# Minibinder interface with Dictyostelia NADH dehydrogenase

The target is NADH dehydrogenase from Dictyostelia.

Target sequence: MEPYSRAELIVSVDSIWSVCERTMYAFEKCKIDNGNDPQACLKYSVSVAGCTQKIMREITKTCKPELDKAVHCVEENNMRTLKCTKETEELFKCFKTNSFEKLVLLIIDLYKN

Starting binder sequence: SETPQELRERFVALALRLIASGDLDEKIAIYRQMQEVTRKSAGNPELAERMQEILDMAEIVLFDPEEAALLHN

Co-folded model of the target and the binder:
């Protein structure tokens, strides 16, 4: 059972892809190389799920209002993100802005210590 | 060979240059230099982990998804 709703995942796709694209391509390459045998690529599918969970945790922690607005919009629009472009763009912008603040804090911490 | 202090200082200087850069080819080159400093820091795992966390965040923040794909060629 996923801790995040389908609506939450759908509105966060840009944020998830911005971090997890490499992991997703590795899974896809494994499937091409080994057919669609789920046992052959299980570790890659676990990695995709783990990366997705990491991003959703960050969004929920730092961008909850933007997430809730986007979720509300797609739930009222039959899960059609194209009806909610403004809300999903604001969510992605929030994710990137908060990630920048974290980046700066990590650099400052490394500099001082 | 570089001391942990020298590795730390060089990494921070590169990170600041990366933030300031507006040129994709330059950004990629700086990112790869930061990866090299991180590898040289492997003897100090706490330092290398902090450097890797900064690299991960820099990829998210300073590169669009299409640009970030180029970091891993």
């Amino acid at each position: 059972m996923e801790p995040y709703s389908r609506a939450e995942l759908i509105v966060s796709v840009d944020s998830i892809w911005s971090v997890c694209e490499r992991t997703m391509y590795a899974f896809e390459k494994c499937k091409i190389d080994n057919g669609n045998d789920p046992q052959a690529c299980l570790k890659y599918s676990v990695s995709v799920a783990g990366c997705t969970q990491k991003i959703m945790r960050e969004i929920t922690k730092t961008c909850k209002p933007e997430l809730d607005k986007a979720v509300h919009c797609v739930e009222e629009n039959n899960m059609r993100t194209l009806k909610c472009t403004k809300e999903t763009e604001e969510l992605f912008k929030c994710f990137k802005t908060n990630s920048f603040e974290k980046l700066v804090l990590l650099i400052i911490d490394l500099y001082k210590n | 060979s570089e001391t942990p202090q020298e590795l730390r200082e060089r990494f921070v200087a590169l990170a600041l240059r990366l933030i300031a850069s507006g040129d994709l080819d330059e950004k990629i080159a700086i990112y790869r230099q930061m990866q090299e400093v991180t590898r040289k820091s492997a003897g100090n795992p706490e330092l290398a982990e902090r450097m890797q966390e900064i690299l991960d965040m820099a990829e998210i923040v300073l590169f669009d998804p299409e640009e970030a794909a180029l970091l891993h060629n």

Every structure and every effect on binding described here comes from computation, not from experiment.

## Binder helices 1, 3 and 4

The P65K mutant ranks about the same as the starting design, and the edit is not kept. Position 65 lies in binder helix 4, where neither proline nor lysine holds a lasting contact with the target. Binder L62 picks up target F100, to no evident benefit.

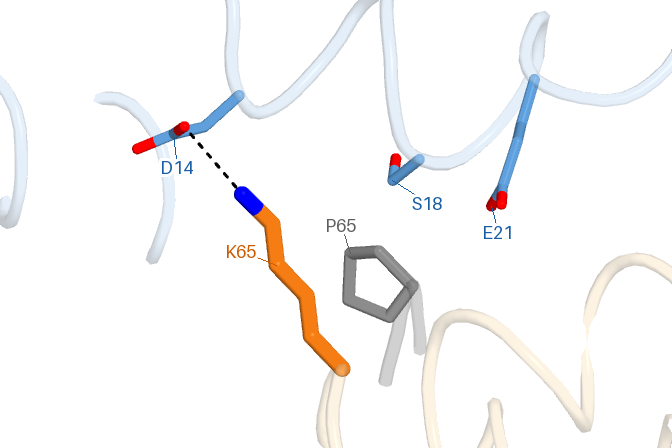
P65K is shown with the old side chain in gray, the new one in orange, and target D14, S18 and E21 in blue. Throughout, dashed lines are the polar contacts of just the one model drawn; a bond that most other predictions lack is treated as absent in the text.

Combining I54M, E59Q and V61W in helix 3 gives a mutant that scores below the starting design. Beforehand, binder I54 lies against target L106, I107 and L110, binder V61 meets target S99, F100 and L103, and binder E59 has no regular partner. The mutant cannot be placed reliably, so its contacts are unknown. Tryptophan may be too bulky for the valine's site.

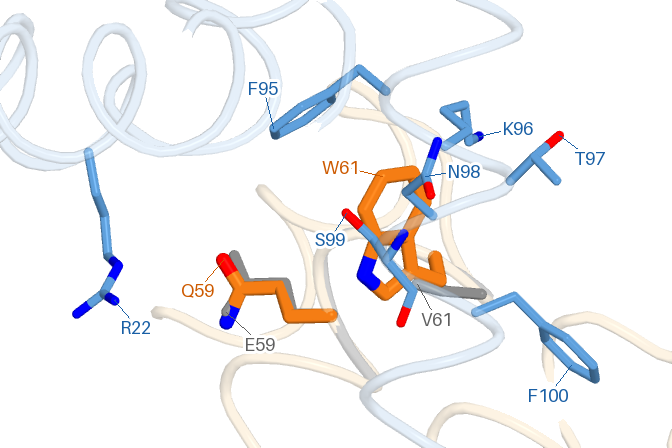
V61W and E59Q are overlaid on the earlier pose, with target R22, F95, K96, S99 and F100.

L16M, in helix 1, leaves the ranking essentially unchanged and is not kept. The leucine only grazes target I107, and the methionine finds no consistent partner, which suggests a peripheral position. A new salt bridge between binder E53 and target K102 brings no clear gain.

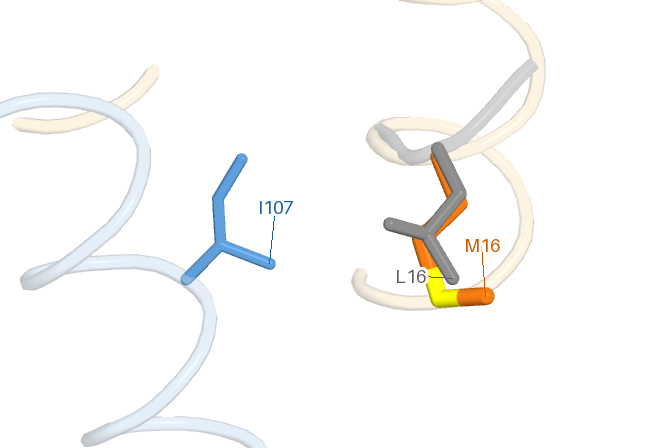
L16M is shown with target I107.

Together, F11L, M57Y and H72Y are computed to be favorable, and this mutant becomes the best design so far. In helix 3, Y57 retains the methionine's contacts with target S99, K102 and L103, adds target L106 and hydrogen bonds to target E58. A ring with a polar tip plausibly suits this mixed surface, although the gain belongs to the three edits jointly. Binder L11 meets target L110 as the phenylalanine did, binder Y72 brushes target E21, and binder V12 now reaches target I107.

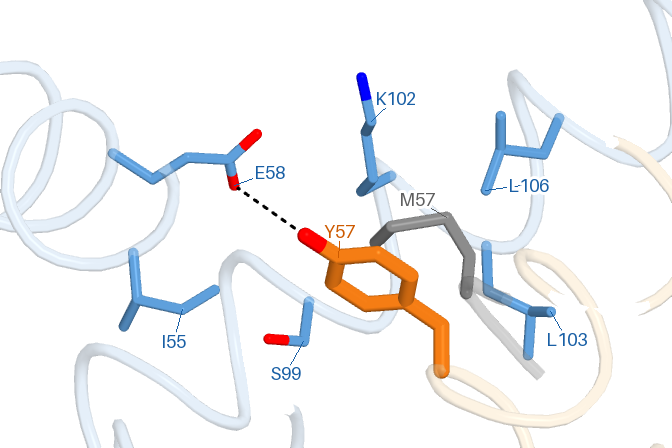
M57Y is shown among target I55, E58, S99, K102, L103 and L106.

The mutant with V12I, L55Y and I60V ranks worse than the best design so far. Binder I12 keeps the valine's partners, target I107, L110 and Y111, but its neighbor L11 loses target L110. In helix 3, shortening I60 to valine gives up target V19 and F95 and leaves only S18, while binder Y55 makes a glancing contact with target R22. This mutant alone cannot show which edit is costly.

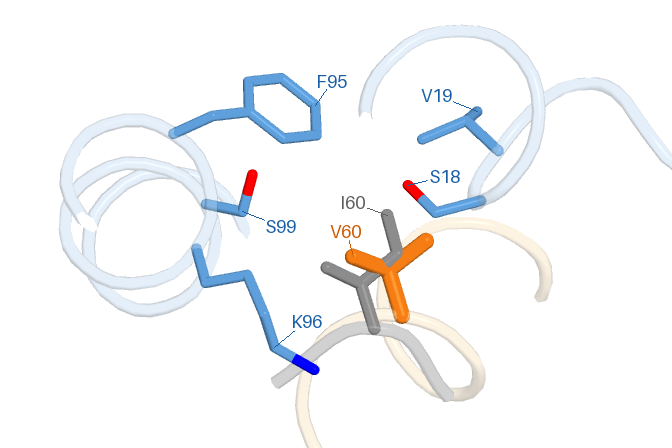
I60V is shown with target S18, V19, F95, K96 and S99.

## Around target L103 and I107

A15R, D56A and L62Y as a set are strongly disfavored by the calculation. In the best design so far, binder A15 rests on target I107, binder L62 rests on target L103, and binder D56 skims target V19. No dependable pose emerges for the mutant. One likely problem is a long, charged arginine where a methyl group faced a hydrophobic surface, though the larger ring at 62 could also interfere.

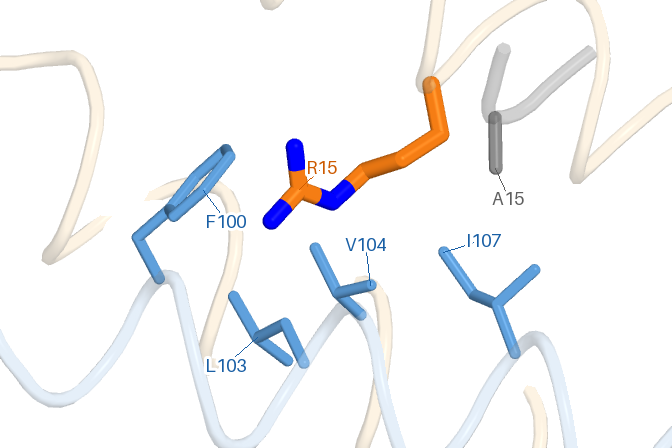
A15R is shown with target F100, L103, V104 and I107.

With V12I, R50K and Y57Q, the design scores below the best so far. Binder K50 preserves the salt bridge to target D109 and the contact with target L110, but lacks the arginine's hydrogen bond to the D109 backbone. Binder Q57 bonds to the backbone of target S99 instead of to target E58, and position 12 keeps its partners. The binder also shifts, with its I60 leaving target S18, so the cost may have several sources.

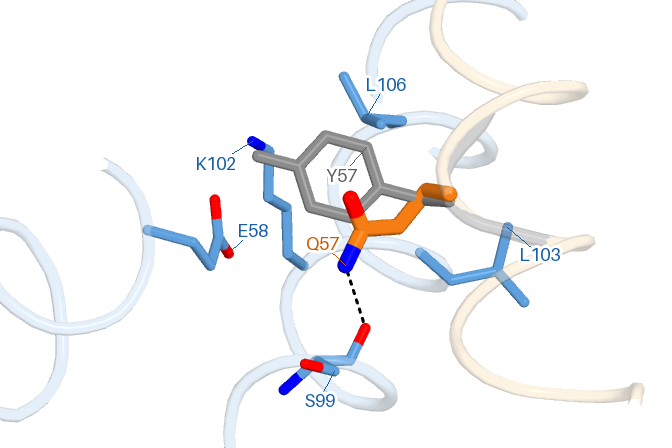
Y57Q is shown with target E58, S99, K102, L103 and L106, with the old binder overlaid on the new pose.

A58L alone, in helix 3, is computed to be unfavorable. Both alanine and leucine contact target L103, but with leucine the binder sits differently. Binder R8 loses target N113 and its hydrogen bond to the target Y111 backbone, and binder L11 loses target L110. New contacts, including binder L24 with target R22, apparently do not compensate. The site may have little room for more than a methyl group.

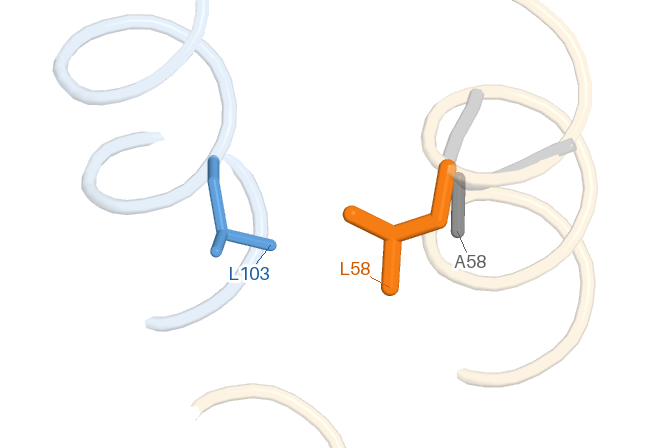
A58L is shown with target L103, with the old binder superimposed on the new pose.

The R8A, L11A and V61L mutant ranks far worse than the best design so far. In helix 1, alanine at 8 cannot make the arginine's hydrogen bonds to the backbone of target L110 and Y111, and alanine at 11 scarcely reaches target L110. Binder L61 adds target K96, but binder A58 and L62 both come away from target L103. The loss probably reflects changes on both helices.

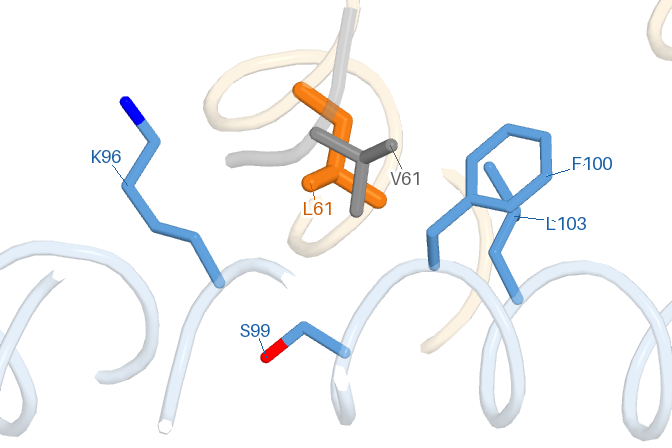
V61L is shown with target K96, S99, F100 and L103.

## The target's C-terminal end and its S18 to R22 stretch

The calculation disfavors the combination of R8V, I54V and Y57S. All three side chains shrink. Binder V8 still touches target L110 but makes no backbone hydrogen bonds, and binder V54 holds target L106 while losing I107 and L110. Binder S57 bonds to the backbone of target S99 and L103, yet gives up target E58, K102 and L106. The new bonds seem not to repay what is lost.

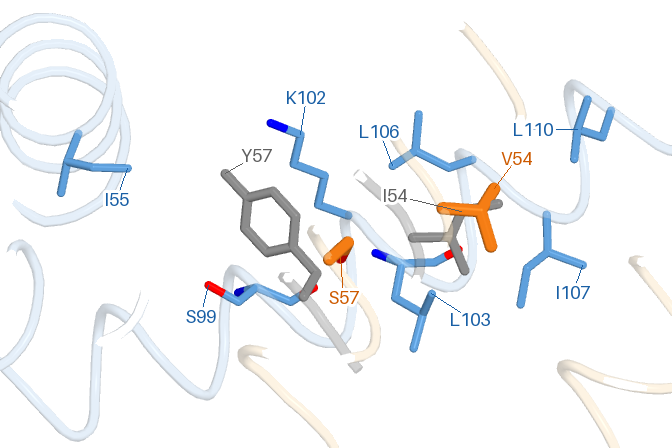
Y57S and I54V are shown with target S99, K102, L103, L106, I107 and L110.

A mutant carrying R8K, Q52W and I60V scores above the best design so far, and all three edits are carried forward. Binder K8 stays against target L110 and N113, and its hydrogen bonding moves to the N113 backbone. A long, positive side chain may suit the exposed carbonyls at the end of a helix. In helix 3, W52 takes over the glutamine's contact with target R22, where an aromatic face could pair well with arginine. Binder V60 again keeps only target S18, and binder I19 gains target F100. No single edit can be credited.

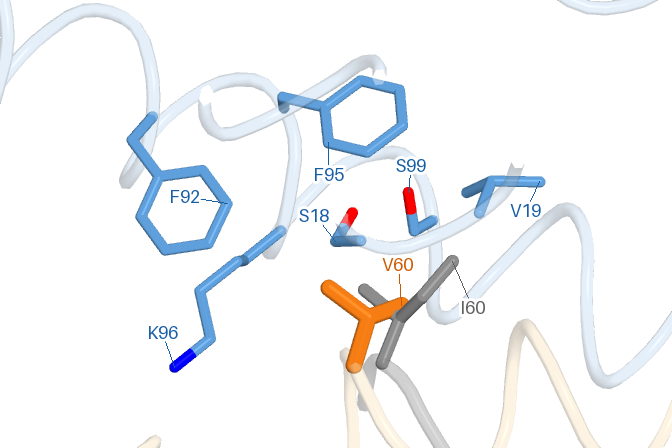
I60V is shown with target S18, V19, F92, F95, K96 and S99.

On its own, I54V scores about level with the best design so far, so isoleucine stays. The valine retains target L106 but no longer reaches target I107 or L110, and binder I19 loses target F100. These contacts appear dispensable here, perhaps because helix 1 also covers target I107 and L110.

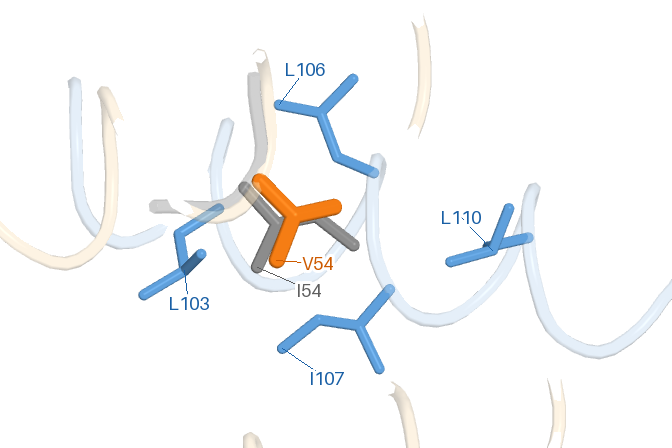
I54V is shown with target L103, L106, I107 and L110.

When K8H and V12Y accompany I54V, the mutant scores far below the best design so far. Binder H8 bonds to the backbone of target L110 and touches target N113, while binder Y12 meets target I107 and Y111. None of the three edited side chains now packs against target L110. Since I54V alone is neutral, the helix 1 edits are the likelier cause, either by themselves or by removing contacts that made V54 tolerable.

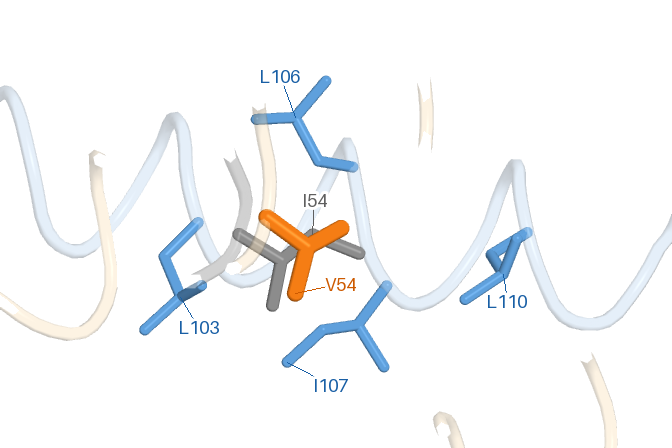
The I54V edit of this mutant is drawn beside target L103, L106, I107 and L110.

V12A, L47Q and Y57F together rank worse than the best design so far. Binder A12 keeps target Y111 but falls short of I107 and L110, and binder Q47 loses the leucine's faint touch on target L110. Binder F57 covers the same surface as tyrosine, including target V19, but has no hydroxyl to bond with target E58. Either the thinner packing or the missing bond could account for the result.

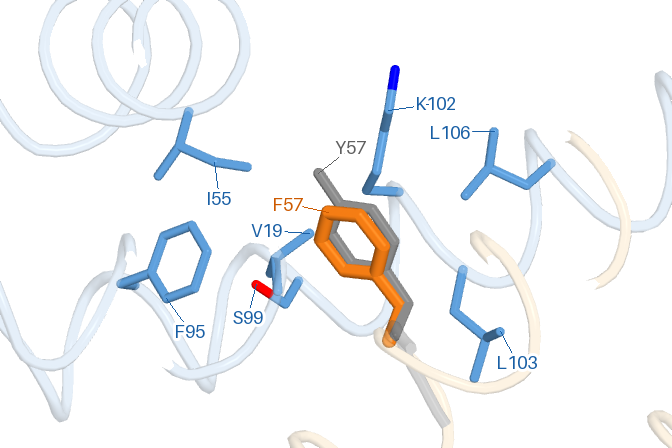
Y57F is shown with target V19, S99, K102, L103 and L106.

## Helix 3 and the neighboring face of helix 1

The single edit V61I is disfavored by the calculation. Isoleucine meets the same target residues as valine, S99, F100 and L103, so the contacts do not explain the drop. A tight fit is a reasonable inference, since the mutants with leucine or tryptophan here also rank worse, albeit with other edits present.

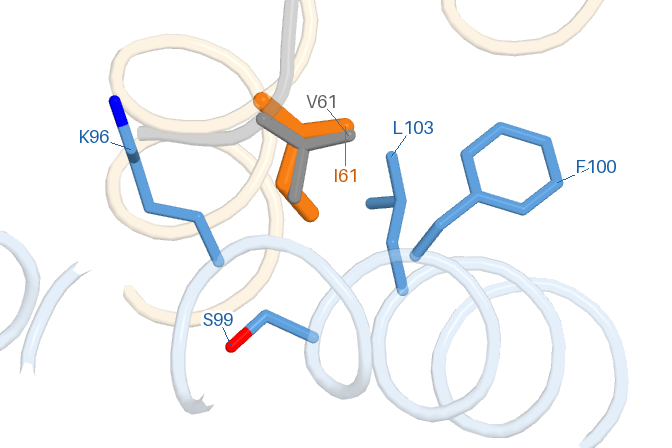
V61I is shown with target K96, S99, F100 and L103.

The single edit L55Y is favored by the calculation and joins the best design so far. Neither side chain has a persistent target contact, and the binder's I19 and A58 actually loosen from target F100 and L103, respectively. The contacts offer no explanation for the gain. Both L55Y and I60V have now been kept, which casts suspicion on V12I in their earlier shared mutant, although the background differs.

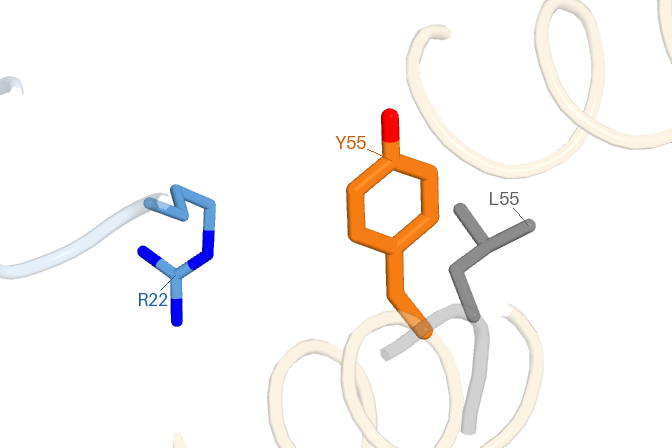
L55Y is shown with target R22.

L11F, V12I and L16E, all in helix 1, are jointly computed to be unfavorable. Binder F11 contacts target L110 just as leucine does, binder I12 loses target I107, and binder E16 has no stable partner. Every mutant containing V12I scores below its parent, which hints that valine fits better, but the edit is never tested alone.

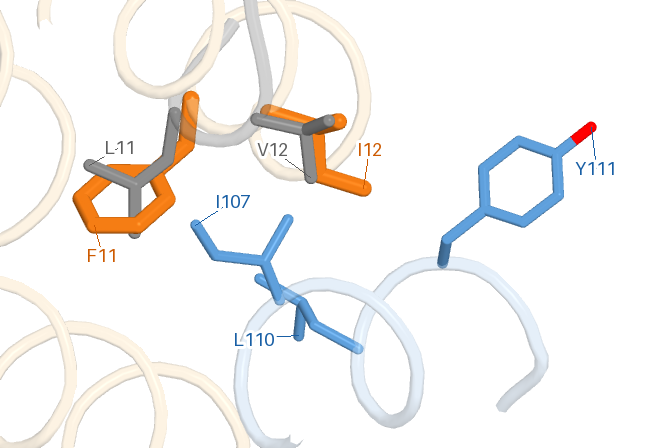
V12I and L11F are shown with target I107, L110 and Y111.

A58L, applied to the updated best design so far, ranks far worse. The leucine turns a marginal contact with target L103 into a full one, but binder L62 loses its own hold on that residue. As before, enlarging position 58 seems to disturb packing elsewhere without recruiting a new partner for that side chain.

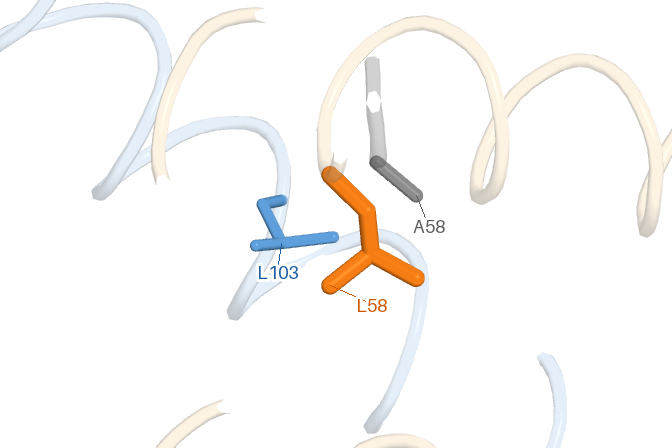
A58L is drawn beside target L103.

The combination of R50K, A58L and D64T scores far below the best design so far. Binder K50 still touches target L110 but loses both the salt bridge and the hydrogen bond to target D109. Binder L58 only grazes target L103, and T64, in a binder loop, drops a slight contact with target K96. Elsewhere, binder W52 leaves target R22, binder Y57 leaves target V19, and the salt bridge to target K54 passes from binder E53 to D56. A58L is very costly alone, so the share of the other edits is uncertain.

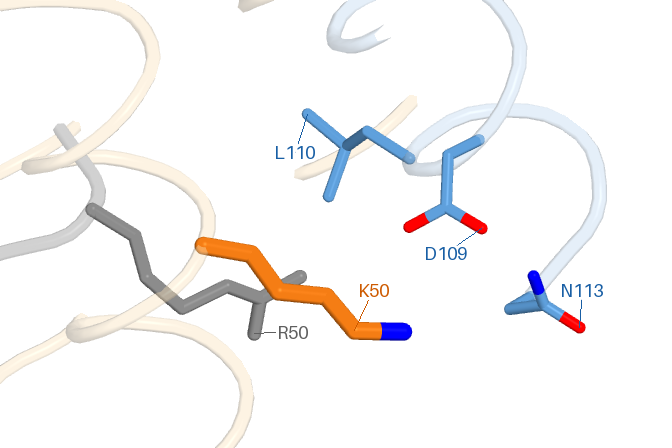
R50K is shown with target D109, L110 and N113.

## The whole interface

The best design overall carries R8K, F11L, Q52W, L55Y, M57Y, I60V and H72Y. It ranks far better than the starting design, and its interface is predicted with confidence.

Final binder sequence: SETPQELKERLVALALRLIASGDLDEKIAIYRQMQEVTRKSAGNPELAERMWEIYDYAEVVLFDPEEAALLYN

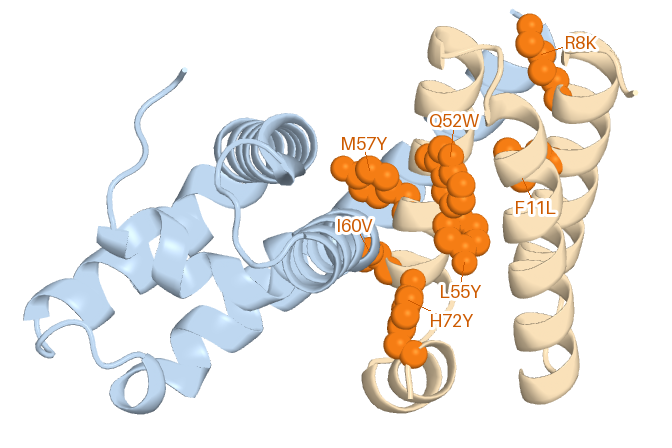
The final complex is shown with the target in pale blue, the binder in pale orange, and the side chains that differ from the start as orange spheres.

The predictions favor a binder that covers the target's hydrophobic strip of F100, L103, L106, I107, L110 and Y111 with modestly sized nonpolar side chains. Binder helix 1 supplies L11, V12 and A15, and helix 3 supplies M51, I54, V61 and L62. Single edits show that binder position 54 tolerates valine, whereas 58 prefers alanine to leucine and 61 prefers valine to isoleucine.

Around this strip, the favored designs use positive and aromatic side chains. Binder K8 bonds to the backbone at the target's C-terminal end, and binder R50 pairs with target D109. Binder Y57 spans target V19, S99, K102, L103 and L106, though its earlier hydrogen bond to target E58 is not seen in the final model. On the target's S18 to R22 stretch, binder W52 and D56 engage R22, binder V60 meets S18 and V19, and binder Y72 meets E21. Tyrosine at binder position 55 is also favored, for no reason visible in the contacts.

The clearest thing to avoid for predicted binding is added bulk at binder positions 58 and 61. With less certainty, because the edits come in groups, the predictions also argue against arginine at 15, replacing V12 or R50, short side chains at 8, and giving up the tyrosine at 57.